# Side-chain preferences of a minibinder against an ant PPR motif protein

A phenylalanine on one of the target's helices, surrounded by leucines and other nonpolar residues, marks the site studied here. The target is the leucine-rich PPR motif-containing protein, mitochondrial-like, of *Wasmannia auropunctata*, possibly a single domain of it.

Target sequence: LNVSIQNIIRYANDFVDSSCSRQALTDVGQIGLKLGREKLCFAIFEAMRCKGIEIRPHFYWPLLIASRNKGEAKIYSLLKSMTDADVEMDFDTLLHYVYPYINTARPIDTLQRLQLCNIPKVIMFTPLLSFLLQHNR

Starting minibinder, 67 residues: SGIKALVKLIRELFDEFFDDKELEKLAKKALKDFQEEYEGAKSEKERKKVTKKFLKRMKKILKLAKN

The two are predicted to dock like this:
Amino acid sequence: LNVSIQNIIRYANDFVDSSCSRQALTDVGQIGLKLGREKLCFAIFEAMRCKGIEIRPHFYWPLLIASRNKGEAKIYSLLKSMTDADVEMDFDTLLHYVYPYINTARPIDTLQRLQLCNIPKVIMFTPLLSFLLQHNR
Amino acid sequence: SGIKALVKLIRELFDEFFDDKELEKLAKKALKDFQEEYEGAKSEKERKKVTKKFLKRMKKILKLAKN
Repeated sequence: LNVSIQNIIRYANDFVDSSCSRQALTDVGQIGLKLGREKLCFAIFEAMRCKGIEIRPHFYWPLLIASRNKGEAKIYSLLKSMTDADVEMDFDTLLHYVYPYINTARPIDTLQRLQLCNIPKVIMFTPLLSFLLQHNR
Repeated sequence: SGIKALVKLIRELFDEFFDDKELEKLAKKALKDFQEEYEGAKSEKERKKVTKKFLKRMKKILKLAKN
């Protein structure tokens, strides 16, 4: 979905000023996330939270992608933000948008760092196995 | 072989990260079955299928850890 920055700003304003369906609200949040505008994304997340809309794990994917070359500390910071906001960590997020962007040369150290982000052991393990198996070391 | 070394790494990682002797037994069996099926596969498509099966089995084993 290709949407201009101007359209995202318009959707965000409409979102704040009106009572929207839960689907429309979710769709606007997705567009903001795709453009990687961190402050706008978190403002939209807060508005969604206030209206009882679940913040899904894939809402963070554009932020993770945008941060992939800013050092692994940024990735861990985003993960902590997710779990602090009670966003449920999932397989696809870890496999496709976390493990490729952080150091996995010593997997036990990686798992221990993820525990500090409050990600459960059982959630983090199989995506790591899938990543290691796909990238074959 | 590459898969043999990877299976050993996964086994050691599992044993170090999860301190549960019953889960270790289940994981050991799952890894042994995975390695045999992977080495016996004749195509990359078959190896992907074997890998998916192993990951599903590992997910089931880890659900037992939540209890």

Every structure and binding outcome described here is computed rather than measured.

In the starting design, binder L13, F14, F17 and F18 of helix 1 and L62 of helix 3 gather around that phenylalanine, target F125. Binder L6, I10, F34, T51, F54 and L55 surround target L133. Each mutant is made from, and compared with, the best design so far, called the template.

## Around target L133 and F125

The mutant K49→A with T51→I, both in helix 3, ranks better and becomes the template. Binder position 49 makes no lasting contact in either form, and I51 only grazes target L133, against which T51 rests. The contacts do not explain the gain. Both replacements generally suit a helix better, but neither is tested alone.

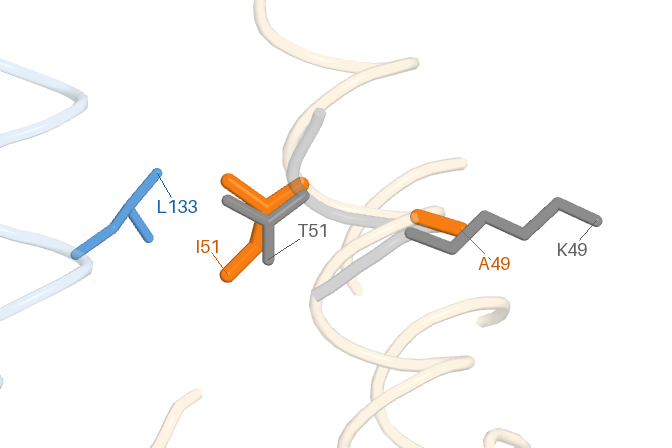
T51→I and K49→A with target L133, showing old side chains in gray, new ones in orange and target residues in blue. These views use one predicted model apiece and draw its polar contacts as dashes; only those that persist from model to model count as bonds in the text.

Combining I10→V, L13→M, F14→Y and M58→Q ranks far worse, so the template stays. In the template, binder I10 meets target L129, L13 lies against P107, I108, L111 and F125, F14 touches F125, and M58 covers T126 and L129. The mutant cannot be placed reliably. Reshaping this largely nonpolar patch and adding polar groups may spoil the fit, though no single edit can be blamed.

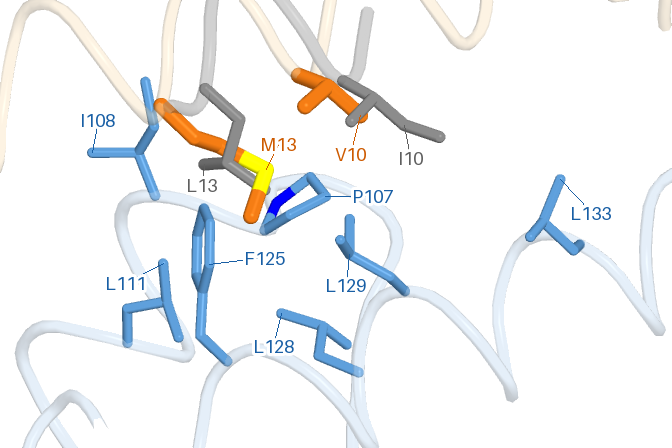
L13→M and I10→V among target residues including P107, I108, L111, F125 and L129.

## The edges of the interface

N67→L, at the binder's C-terminus, is predicted to bind far more weakly and is dropped. N67 only brushes target K121 and V122, yet the leucine mutant has no dependable modelled position. Such slight contacts do not account for so large a loss.

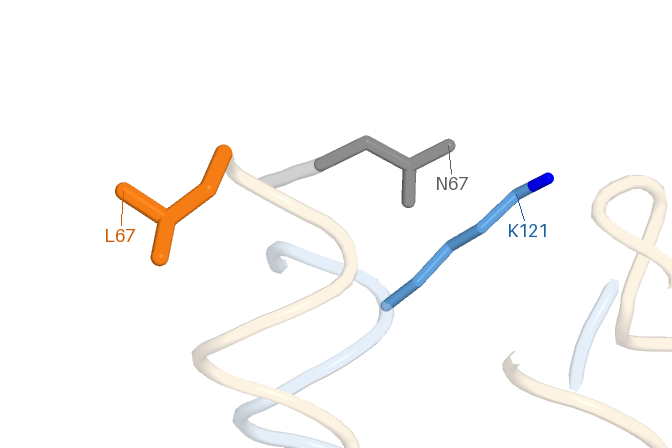
N67→L near target K121, with the mutant laid onto the template's pose.

L6→K, in helix 1, ranks better and is carried forward. Binder L6 leans on target L132 and L133, whereas K6 keeps the L133 contact and hydrogen-bonds to the backbone of L132. Lysine plausibly suits this end of the target helix because its carbon chain can cover a leucine while its amino group reaches a carbonyl. Elsewhere, binder I51 settles against target L133, L13 loses L111, and F17 trades M124 and F125 for Q112.

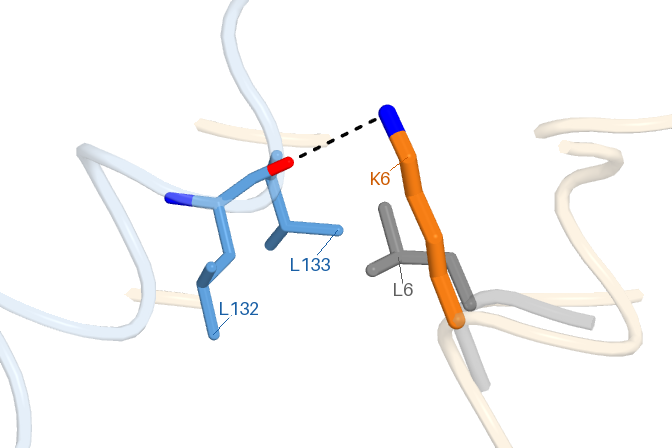
L6→K beside target L132 and L133.

## The binder's aromatic cluster

The mutant carrying F14→Y, F17→D, L62→V and N67→V ranks far worse and is set aside. In the template, binder F14 and L62 touch target F125, and N67 has no lasting contact. F17 reaches target I108, L111, Q112 and Q115, and its backbone hydrogen-bonds to K121. No trustworthy complex emerges for the mutant. A short, charged aspartate in place of that ring is a likely cause, but it is not isolated.

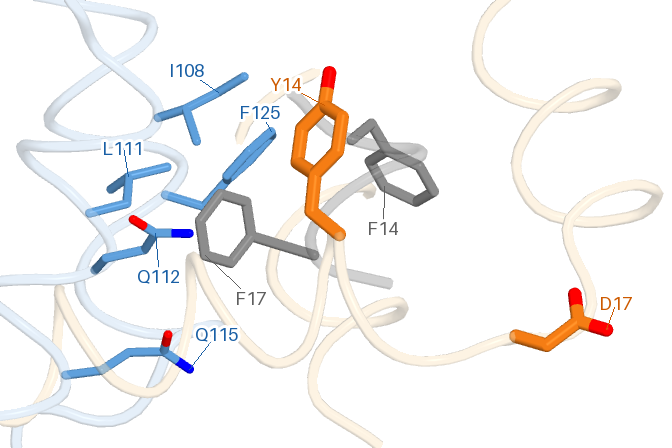
F14→Y and F17→D on the template's pose, with target I108, L111, Q112, Q115 and F125.

Together, L9→I, F18→H, L55→W and K66→E are predicted to bind far more weakly, and none is kept. Beforehand, binder L9 touches target P107, F18 meets K121, V122 and F125, and L55 lies on L129 and S130, while K66 is unengaged. The mutant's placement is uncertain. Histidine's polarity or tryptophan's bulk could each disturb the fit.

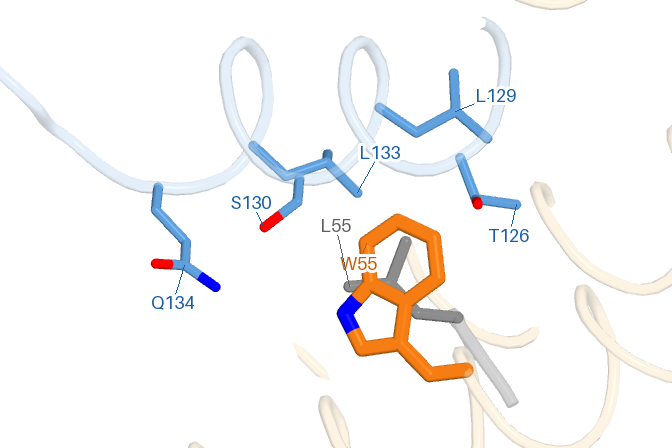
L55→W on the template's pose, with target T126, L129, S130, L133 and Q134.

S1→G, K6→L, F17→M and I51→E give a mutant that ranks far worse, leaving the template unchanged. Binder G1 skims target N136. L6 touches target L132, L133 and R137 but lacks lysine's hydrogen bond, and E51 sets a charged side chain against L133. M17 contacts target K121 and F125 instead of I108, L111, Q112 and Q115. Binder I10 also loses L133, and F18 loses K121 and F125. Several of these changes could contribute.

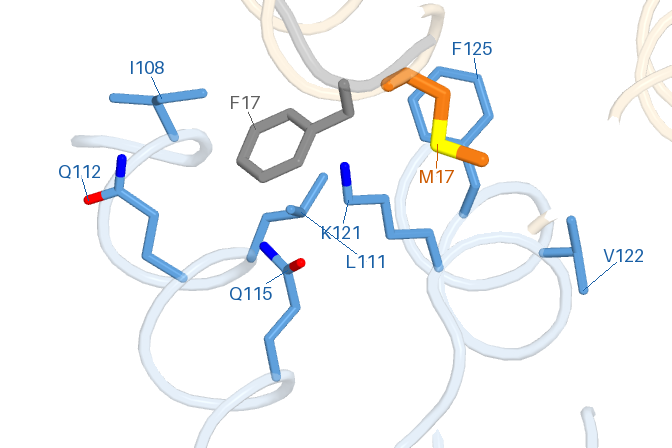
F17→M with target residues including I108, L111, Q115, K121 and F125.

F17→L alone ranks far worse and is discarded. Like methionine, leucine meets target K121 and F125 but gives up I108, L111, Q112 and Q115. The backbone hydrogen bond to K121 passes to binder E16, while F18 loses K121 and F125 and M58 loses T126. Nonpolar character alone thus seems insufficient at position 17. The long, flat ring probably reaches the target helix bearing I108 and helps keep neighbouring binder residues aligned.

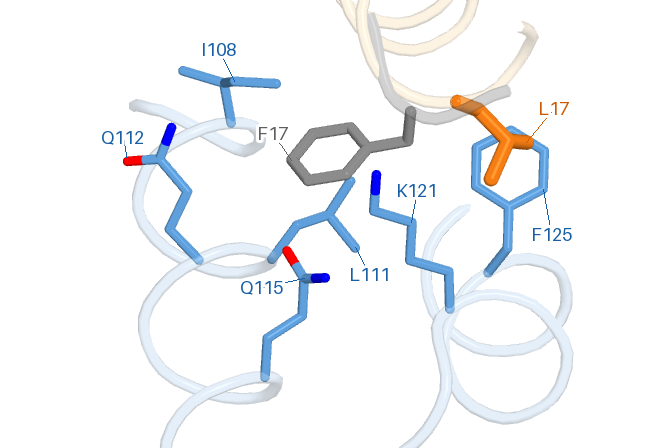
F17→L with target I108, L111, Q112, Q115, K121 and F125.

## Along the target helix from V122 to Q134

With D15→R, K45→A, K48→Q and K59→D, the mutant is predicted to bind more tightly and becomes the template. Binder positions 15 and 45 have no lasting contacts before or after. In helix 3, Q48 forms a hydrogen bond to target Q134 that K48 lacks. K59 lies against target F91 and T126, whereas the shorter D59 leaves F91 and adds a hydrogen bond to T126. Binder L13 regains L111, and F17 recovers M124 and F125 while losing Q112. The new polar pairings are a plausible explanation, although the edits share the credit.

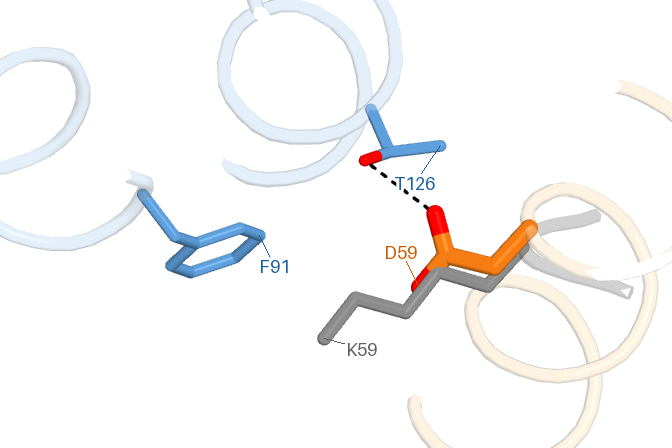
K59→D beside target F91 and T126.

The combination L13→Y, F14→L, L62→D and N67→L ranks far worse and is not retained. Binder Y13 loses target I108 but adds L128 and L129. L14 and D62 still touch target F125, although D62 gives up V122, which binder K66 now meets. L67 makes no lasting contact. The unedited F17 loses target I108, L111 and Q115, suggesting that changes nearby dislodge it. The charge beside F125 may also cost something, as may N67→L, which fares badly alone.

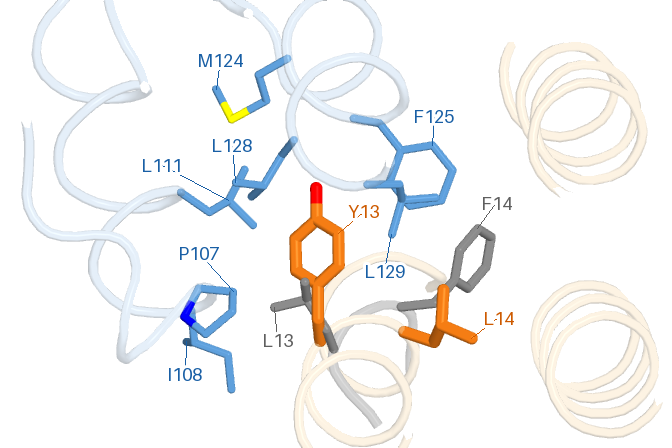
L13→Y and F14→L with target residues including I108, L111, F125, L128 and L129.

A5→P with L62→V ranks about the same, and the template stands. Binder position 5 stays clear of the target, while V62 preserves leucine's contacts with target V122 and F125. A smaller nonpolar residue appears adequate here, so L62→V is unlikely to explain the earlier loss in the mutant containing F17→D.

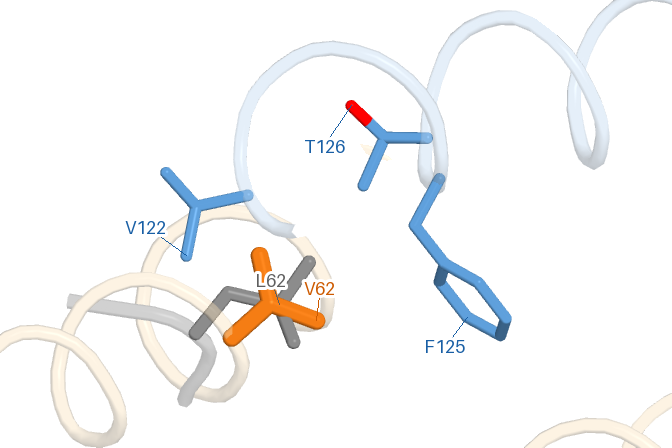
L62→V with target V122, F125 and T126.

## The surfaces surrounding the interface

K25→P, in helix 2, leaves predicted binding essentially unchanged and is not adopted. Neither residue engages the target. Proline often disrupts helices, but no penalty is evident here.

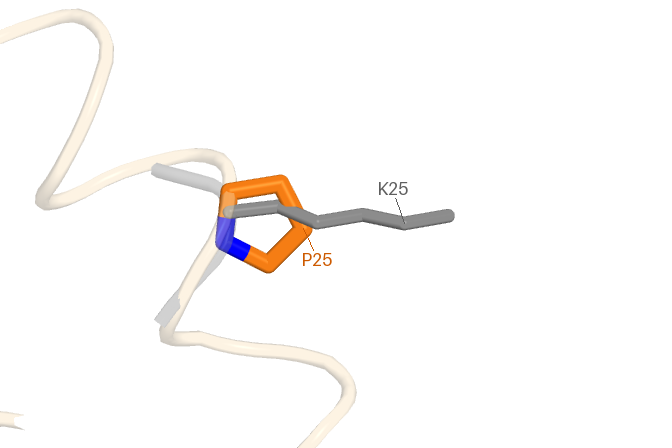
K25→P, with no target residue close enough to draw.

K52→R ranks about level with the template, which is kept. This helix 3 position has no persistent target contact with either side chain, and the positive charge is conserved.

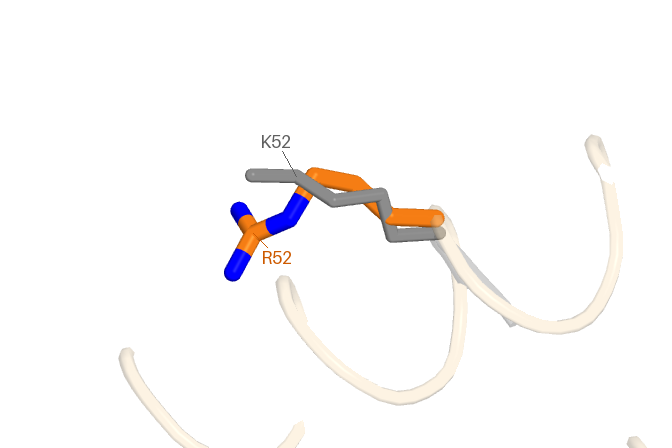
K52→R, with no target residue in drawing range.

A5→P alone makes no appreciable difference to the ranking and is left out. Neither alanine nor proline holds a target contact. The position lies early in helix 1, where proline is generally easier to accommodate.

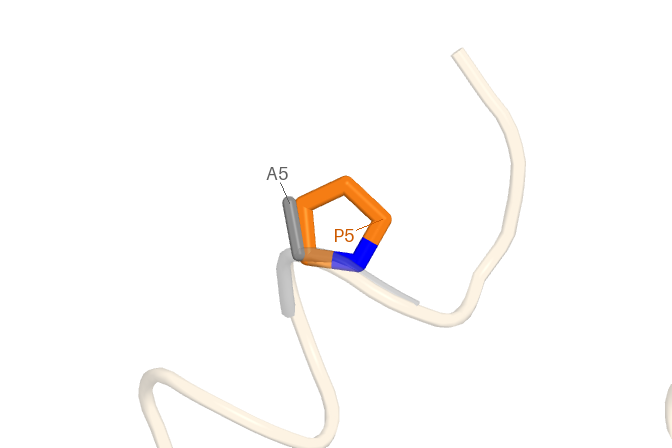
A5→P, with the target too distant to be drawn.

The K4→R mutant is predicted to bind about as tightly as the template and does not replace it. The edit exchanges basic residues in helix 1, neither of which finds a stable partner on the target.

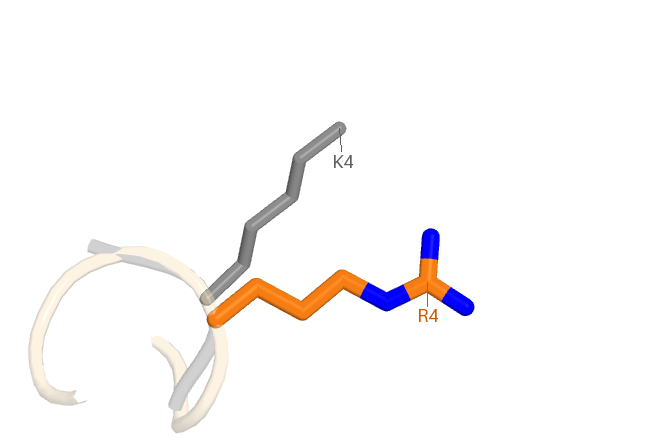
K4→R, without a target residue near enough to show.

K63→R ranks about the same and is not taken up. Although it neighbours binder L62 in helix 3, position 63 has no sustained target contact as lysine or arginine.

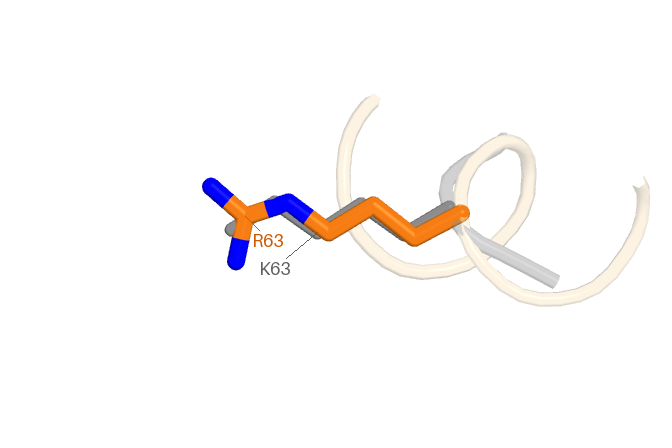
K63→R, with no target residue near enough to appear.

## The interface as a whole

The best design overall carries L6→K, D15→R, K45→A, K48→Q, K49→A, T51→I and K59→D. It ranks far better than the starting design, and its interface is predicted with confidence.

Final sequence: SGIKAKVKLIRELFREFFDDKELEKLAKKALKDFQEEYEGAKSEAERQAVIKKFLKRMDKILKLAKN

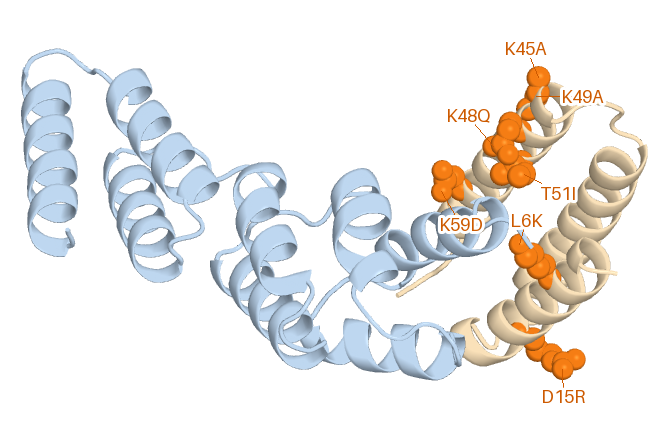
The final complex, with the target pale blue, the binder pale orange and side chains that differ from the start as orange spheres.

The predictions favor a nonpolar centre with hydrogen bonds at its margins. Binder L13 and F17 bridge target I108, L111 and F125, with F14, F18, M58 and L62 completing the cover of F125. Binder I10, F34, I51, F54 and L55 enclose the patch formed by target L129 and L133. Position 17 favors phenylalanine, whereas position 62 accepts leucine or valine. At the margins, the models favor lysine at position 6, bonding to the backbone of target L132 and H135. Q48 and D59 pair with target Q134 and T126, though their benefit is seen only within a group of edits.

The predictions argue against leucine at position 17 or 67 and, less certainly because the edits come in groups, against added charge, polarity or bulk in the nonpolar centre. Lysine-to-arginine exchanges away from the interface bring no predicted gain.